Q: The target is putative copper-exporting P-type ATPase A from Methanosarcinaceae: MTQEIININGMMCGHCQATVEKAIKAVKGVKNVKVDLEKKQAAVEYDDAATDMSKIKKAVTDAGYEVVV

The starting antibody Fv, with heavy (HC) and light (LC) chains each numbered sequentially, is: VH: QVQLQQSRAELARPGASVKMSCKASGYTYTGYTIQWVKQRPGQALEWIGYIDMSNGYTKNNQKFKDKATLTADKSSSTAYMQLSSLTSDDSAVYYCARMDYDIMYWGQGTTLTVSS VL: DIVLTQSPAILSVTPGDSVSLSCRASQSVEDAFHWYQQRSHESPRLLITYATTLESGIPSRFSGNGSGTDFTLNINSVETEDFGMYFCQQPHRNTITFGGGTKLEIK

The predicted pose of the binder on its target:
Amino acid sequence: MTQEIININGMMCGHCQATVEKAIKAVKGVKNVKVDLEKKQAAVEYDDAATDMSKIKKAVTDAGYEVVV
Amino acid sequence: QVQLQQSRAELARPGASVKMSCKASGYTYTGYTIQWVKQRPGQALEWIGYIDMSNGYTKNNQKFKDKATLTADKSSSTAYMQLSSLTSDDSAVYYCARMDYDIMYWGQGTTLTVSS
Amino acid sequence: DIVLTQSPAILSVTPGDSVSLSCRASQSVEDAFHWYQQRSHESPRLLITYATTLESGIPSRFSGNGSGTDFTLNINSVETEDFGMYFCQQPHRNTITFGGGTKLEIK
Repeated sequence: MTQEIININGMMCGHCQATVEKAIKAVKGVKNVKVDLEKKQAAVEYDDAATDMSKIKKAVTDAGYEVVV
Repeated sequence: QVQLQQSRAELARPGASVKMSCKASGYTYTGYTIQWVKQRPGQALEWIGYIDMSNGYTKNNQKFKDKATLTADKSSSTAYMQLSSLTSDDSAVYYCARMDYDIMYWGQGTTLTVSS
Repeated sequence: DIVLTQSPAILSVTPGDSVSLSCRASQSVEDAFHWYQQRSHESPRLLITYATTLESGIPSRFSGNGSGTDFTLNINSVETEDFGMYFCQQPHRNTITFGGGTKLEIK
């Protein structure tokens, strides 16, 4: 299991937080996600045999939010 | 006890620029945004954009991307909006509003009059 | 882009009437949907969050329902203090959209 932090711009409200959590949870291989709206971060735990950060970051951008590079 | 104090009414000429302010006070949470909203007399509210007070990130409604510039001074908890190339269509009340999660706390509005 | 369409634009009533204000989204917003009141010469005031949750201090004659695309604000037995503008609002993809508003006026 791999744990990573993603910095995300554009999360301004609780609906944004929920949307990002749903988008990341829907990626096959993701075990857990926790979005911190105050820190503008998503903490993600995933199986690196099943997925990778590229797919997880794409889920965030497809949902309409910016991943900070 | 959250309060937003907006700057005084502005009178400007066509083609000029104005910069109005929104000072937030009475809060303990630091991860908030300041939203800016335009309302012409008798008209609907138009969302202009926001600034994230924690990191300076901005997002504008595409309609206003060349009209409005959003900035902030974190040390004074003050957000600013500059409107450029003013026309009579810019005459309106401009609200700032602080968003904490899903709740907006509104300022009193700043009236801008653009007159030749 | 989500468009919020409010109807009617103007609603003329006598105090004591019960009324319903409509707001329709061009695509589903689930329950991420809020109602505001704006009395003359005042800043907007939050009435209802998430389509149905009445905010603290708002009279119980106000209620909201709906989900997805069709939302309604109800006012049972309109009082004179209720006249003014009502608008709906939703967040979507890091943006905010407002409806065009319904003016509630005395007949």

A: Every structure and every gain, loss or tie described here is computed rather than measured.

Q: Does HC Y57H + HC Y101S disrupt association with the target?

A: Yes, predicted association is severely disrupted. In the starting design, HC Tyr57 rests against target Asn9 and Gly10, and HC Tyr101 against target Leu37. The variant cannot be placed reliably, so lost aromatic packing is only a plausible cause. The starting design remains the incumbent.

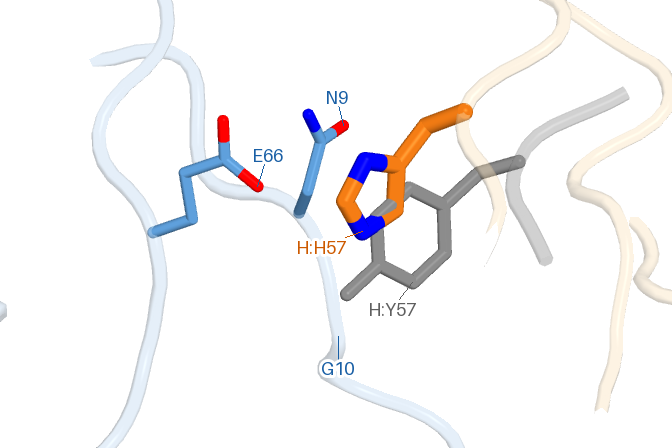
HC Y57H beside target Asn9, Gly10 and Glu66, with the old side chain gray, the new orange and target residues blue. Dashes in these pictures mark polar contacts in a single prediction; the description keeps to bonds found in a majority of the models.

Q: True or false: relative to the incumbent, HC D52K + HC Y101K would favor binding.

A: False; it is predicted to disfavor binding strongly. HC Asp52 forms a salt bridge with target Lys40, which a lysine might instead repel. The ring against target Leu37 also goes, and no dependable structure emerges to show which matters.

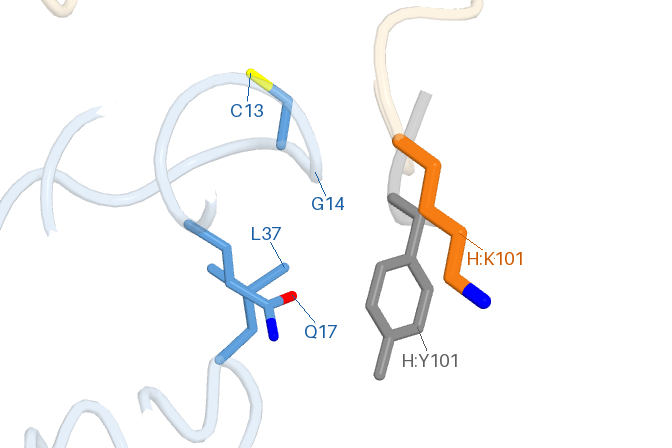
HC Y101K with target Cys13, Gly14, Gln17 and Leu37.

Q: Classify the effect of HC Q35V + HC D52E on affinity: enhancing, neutral or detrimental?

A: Detrimental, by prediction. The longer HC Glu52 hydrogen-bonds to the backbone of target Gly10 and Met11, but lies against Lys40 without the salt bridge. HC Val35 loses glutamine's faint contact with target Met12. Keeping the charge may not suffice when its reach changes.

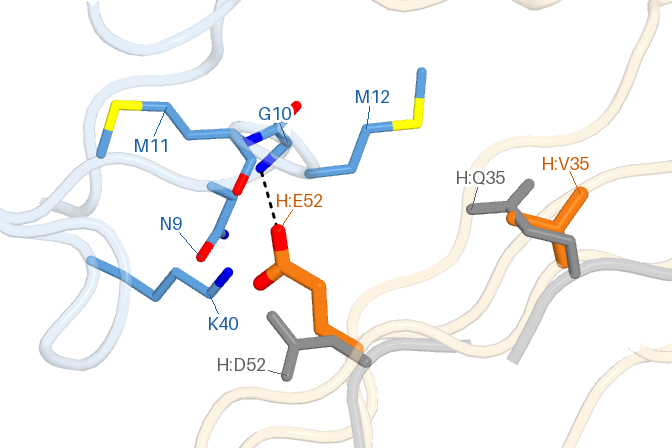
HC Q35V + HC D52E with target Gly10, Met11, Met12 and Lys40.

Q: Explain whether LC P91L + LC T95S gains or loses affinity.

A: Neither; computed affinity is conserved. LC Leu91 keeps proline's contact with target Cys13 but not His15, while LC position 95 still only grazes target Met12. HC Tyr101 gains a backbone hydrogen bond to target Gly14 as LC Arg93 loses one to target Asp62, perhaps an even trade. The incumbent stays.

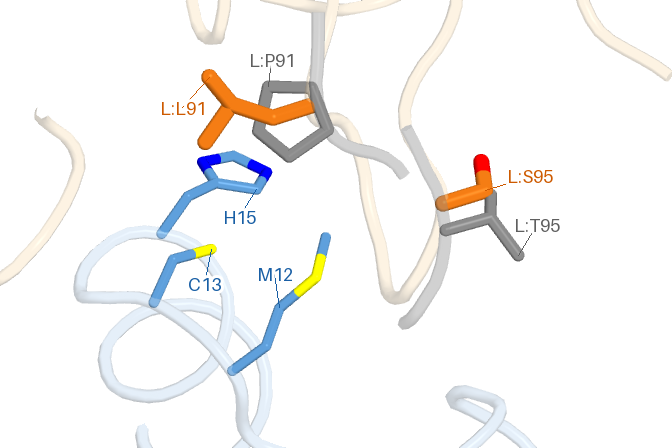
LC P91L + LC T95S with target Met12, Cys13 and His15.

Q: Is binding better after HC N55H + HC D102H, or not?

A: Not better; it is predicted to be far worse. HC Asn55 only brushes target Asn9 and Lys40, whereas HC Asp102 hydrogen-bonds to the backbone of target Gly14 and His15. Histidine may replace that carboxylate poorly, though the variant's placement is too uncertain to tell.

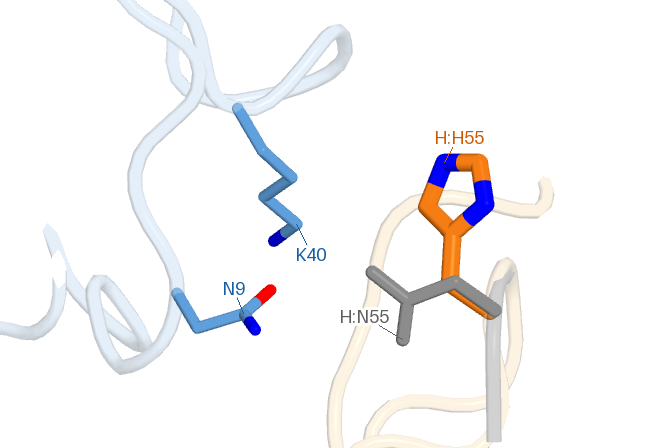
HC N55H, overlaid on the incumbent's pose, with target Asn9 and Lys40.

Q: Is HC T33Y + LC P91L a poorer binder than the incumbent?

A: No, it is a better predicted binder. HC Thr33 meets only target Met12, while the broad tyrosine ring covers Gly10, Met11 and Met12. LC Leu91 eases away from target Cys13 and His15, and LC Asn94 gains a hydrogen bond to the target Gly64 backbone. Wider loop coverage plausibly helps, and both changes carry forward.

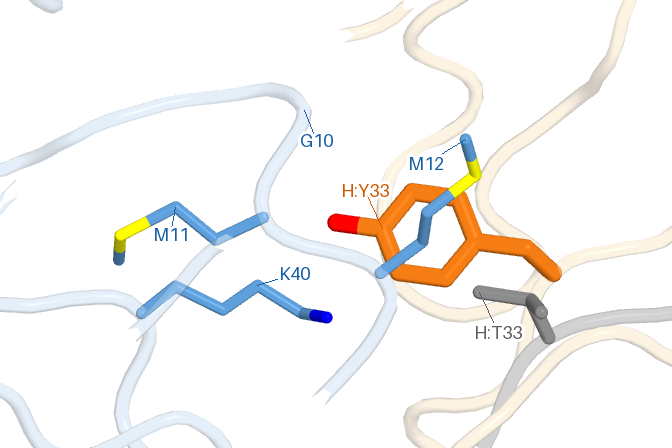
HC T33Y with target Gly10, Met11, Met12 and Lys40.

Q: Does LC L91Y + LC N94D disrupt association?

A: No, modelled association is essentially unaffected. LC Tyr91 restores packing against target Cys13 and His15. LC Asp94, lacking asparagine's donor group, loses the bond to target Gly64. Other hydrogen bonds come and go, apparently balancing out, and neither change is kept.

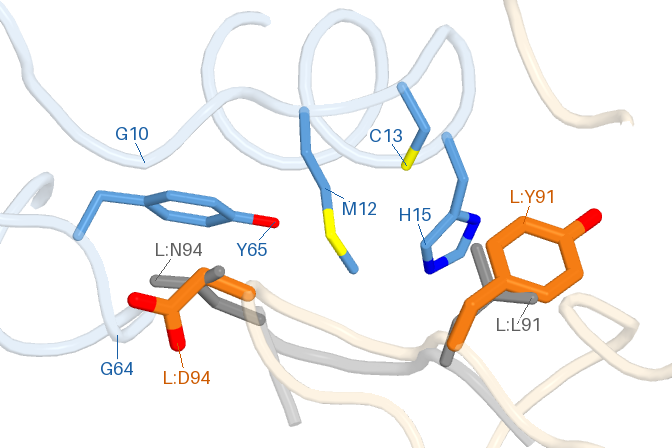
LC L91Y + LC N94D with target Cys13, His15, Gly64 and Tyr65.

Q: True or false: HC Y29W + LC Y50F would favor binding.

A: False; predicted binding is about the same. HC Trp29 adds target Leu37 to the existing Glu38 contact, and LC Phe50 sits against target His15 as tyrosine does. The extra surface brings no evident benefit, so the incumbent stands.

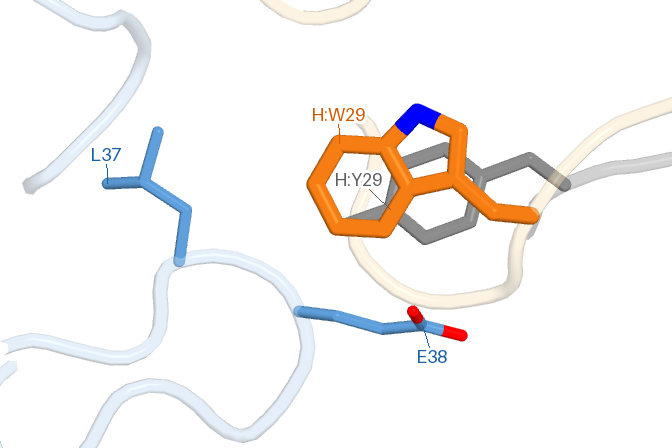
HC Y29W with target Leu37 and Glu38.

Q: Is HC Y29K + HC Y101N enhancing, neutral or detrimental?

A: Neutral for computed affinity. HC Lys29 merely skims target Glu38, forming no salt bridge, and HC Asn101 gives up the contact with target Leu37. Both tyrosines seem dispensable in this setting, though the incumbent retains them.

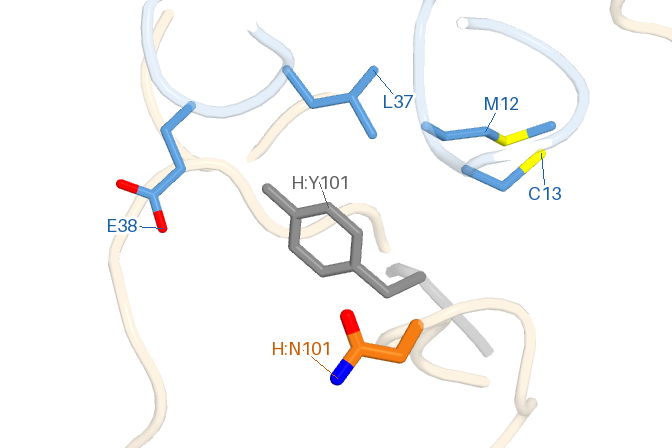
HC Y101N with target Met12, Cys13, Leu37 and Glu38.

Q: Does HC Y33T + LC H92F gain or lose affinity?

A: Neither; expected affinity holds. HC Thr33 covers less of the target loop but hydrogen-bonds to its Met12 backbone. LC Phe92 swaps a hydrogen bond to target His15 for packing. New contacts at target Gly14 may offset losses at Asn9 and Glu66. The incumbent is unchanged.

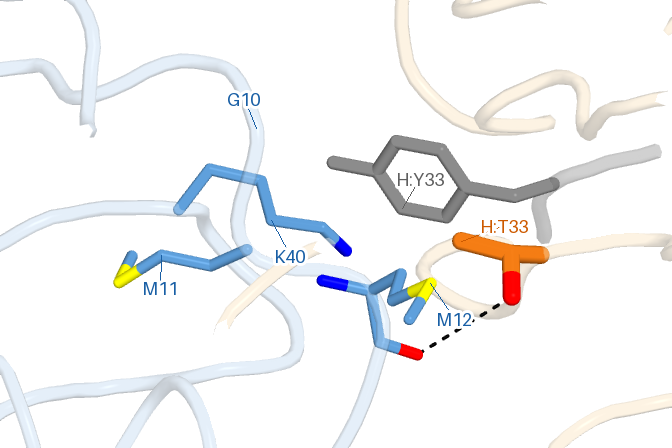
HC Y33T with target Gly10, Met11, Met12 and Lys40.

Q: Is binding better after HC Y57H + LC E30S, or not?

A: No, the prediction is worse. HC His57 hydrogen-bonds to target Asn9 and Glu66 but loses tyrosine's packing against Gly10 and Glu66. LC Ser30 trades a salt bridge with target Lys22 for a hydrogen bond to His15. LC His92 and LC Asn94 also lose hydrogen bonds, so the cost may be spread across both chains.

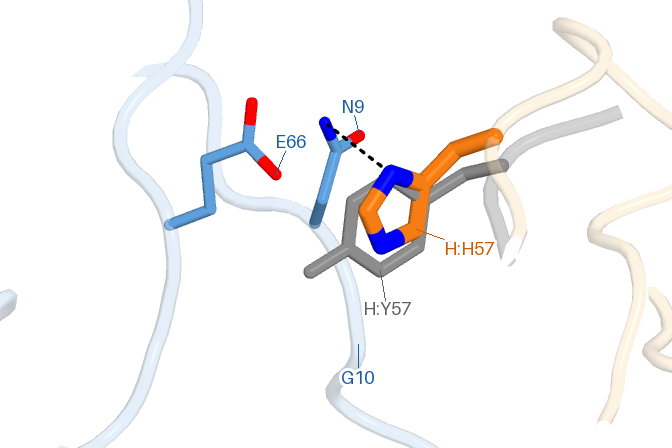
HC Y57H with target Asn9, Gly10 and Glu66.

Q: Is HC Y33T + HC Y50F a poorer binder than the incumbent?

A: No, it is modelled as a better one. Without the hydroxyl, HC Phe50 contacts target Gly10 as well as Met12, perhaps settling closer to the loop. HC Thr33 again trades coverage for a bond to the target Met12 backbone. HC Tyr101 gains hydrogen bonds to target Gly14 and Gln17, although bonds to target Glu66 and Asp62 disappear elsewhere. Both changes carry forward.

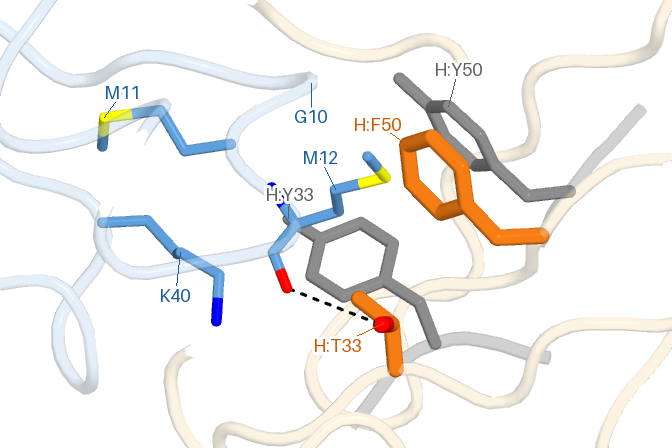
HC Y33T + HC Y50F with target Gly10, Met11, Met12 and Lys40.

Q: Does HC T33Y + LC A32P + LC H92Y disrupt association?

A: No, predicted association is promoted. HC Tyr33 lies against target Met11 and Met12, bonding to the backbone of Met11 instead of Met12. LC Pro32 keeps alanine's contact with target His15, while LC Tyr92 loses histidine's hydrogen bond there. HC Lys59 gains a bond to the target Gly64 backbone, and HC Met99 gains packing against target Met12. All three changes enter the incumbent, with no way to apportion credit.

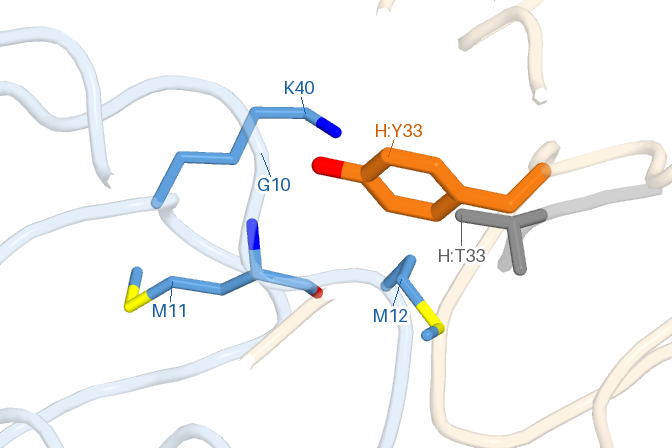
HC T33Y with target Gly10, Met11, Met12 and Lys40.

Q: True or false: HC D52K + LC E30Q would favor binding.

A: False; computed binding falls sharply. LC Glu30 is by now only loosely in touch with target His15 and Lys22, whereas HC Asp52 still pairs with target Lys40. Charge reversal is the likelier cause, but there is no reliable bound structure to confirm it.

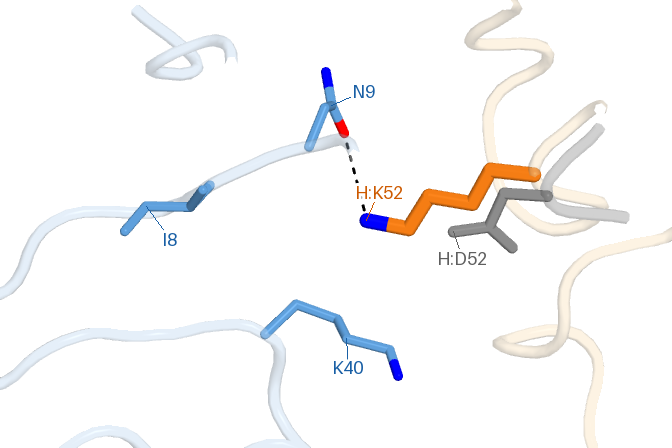
HC D52K with target Ile8, Asn9 and Lys40.

Q: Classify HC K59Y + LC R93W: enhancing, neutral or detrimental?

A: Strongly detrimental to predicted affinity. LC Arg93 stretches along target Thr19, Ala63 and Tyr65 and hydrogen-bonds to the Asp62 backbone; tryptophan keeps only Ala63. HC Tyr59 loses lysine's bond to target Gly64. Rigid rings probably reach these backbone groups less easily than flexible donors do.

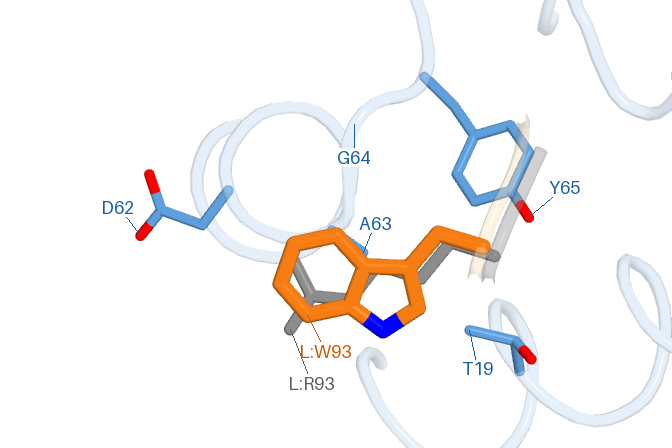
LC R93W with target Thr19, Asp62, Ala63 and Tyr65.

Q: Explain whether HC F50Y + HC K59R gains or loses affinity.

A: It is predicted to lose a great deal. HC Tyr50 keeps target Met12 but loses Gly10, and HC Arg59, though still positive, loses the bond to target Gly64. Contacts with target Gly14, His15 and Thr19 also drop away, suggesting that two conservative changes together unsettle the wider interface.

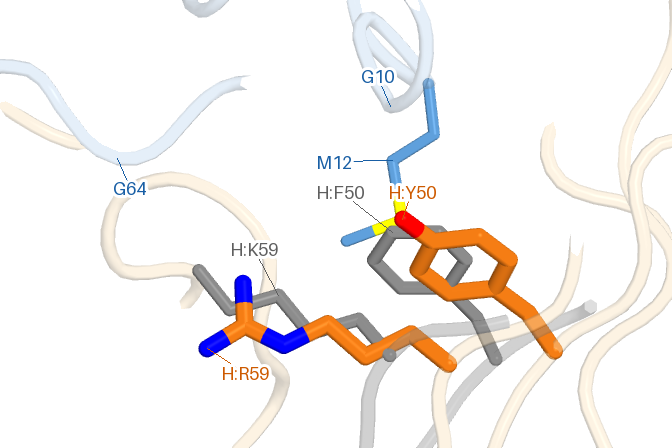
HC F50Y + HC K59R with target Gly10, Met12 and Gly64.

Q: Which design is best overall?

A: The incumbent, carrying HC T33Y + HC Y50F + LC A32P + LC P91L + LC H92Y, is predicted to bind far better than the start: VH: QVQLQQSRAELARPGASVKMSCKASGYTYTGYYIQWVKQRPGQALEWIGFIDMSNGYTKNNQKFKDKATLTADKSSSTAYMQLSSLTSDDSAVYYCARMDYDIMYWGQGTTLTVSS VL: DIVLTQSPAILSVTPGDSVSLSCRASQSVEDPFHWYQQRSHESPRLLITYATTLESGIPSRFSGNGSGTDFTLNINSVETEDFGMYFCQQLYRNTITFGGGTKLEIK

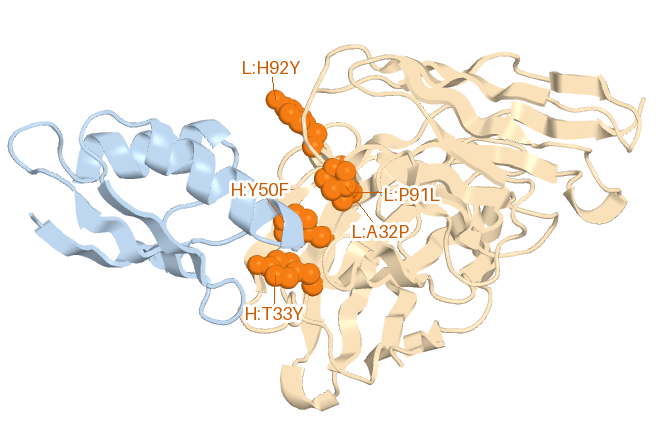
The whole final complex, with the target pale blue, the binder pale orange and side chains differing from the start as orange spheres.

Q: What does this target want from a binder?

A: The predictions favor aromatic and nonpolar cover over the target loop from Asn9 to Met12, supplied by HC Tyr33, HC Phe50, HC Tyr57, HC Met99 and LC Ile96. Threonine also serves at HC position 33.

Around that patch, they favor polar groups with suitable reach: a short acid at HC Asp52 for target Lys40, another at HC Asp102 for the target Gly14 and His15 backbone, and donors at HC Lys59, LC Arg93 and LC Asn94 for the target backbone at Asp62 and Gly64. HC position 29 and LC position 91 appear more tolerant.

They disfavor designs that reverse or lengthen HC Asp52, put histidine at HC position 57 or 102, replace HC Lys59 and LC Arg93 with rings, or pair HC Tyr50 with HC Arg59. Because the changes all come in combinations, each single-position preference remains an inference.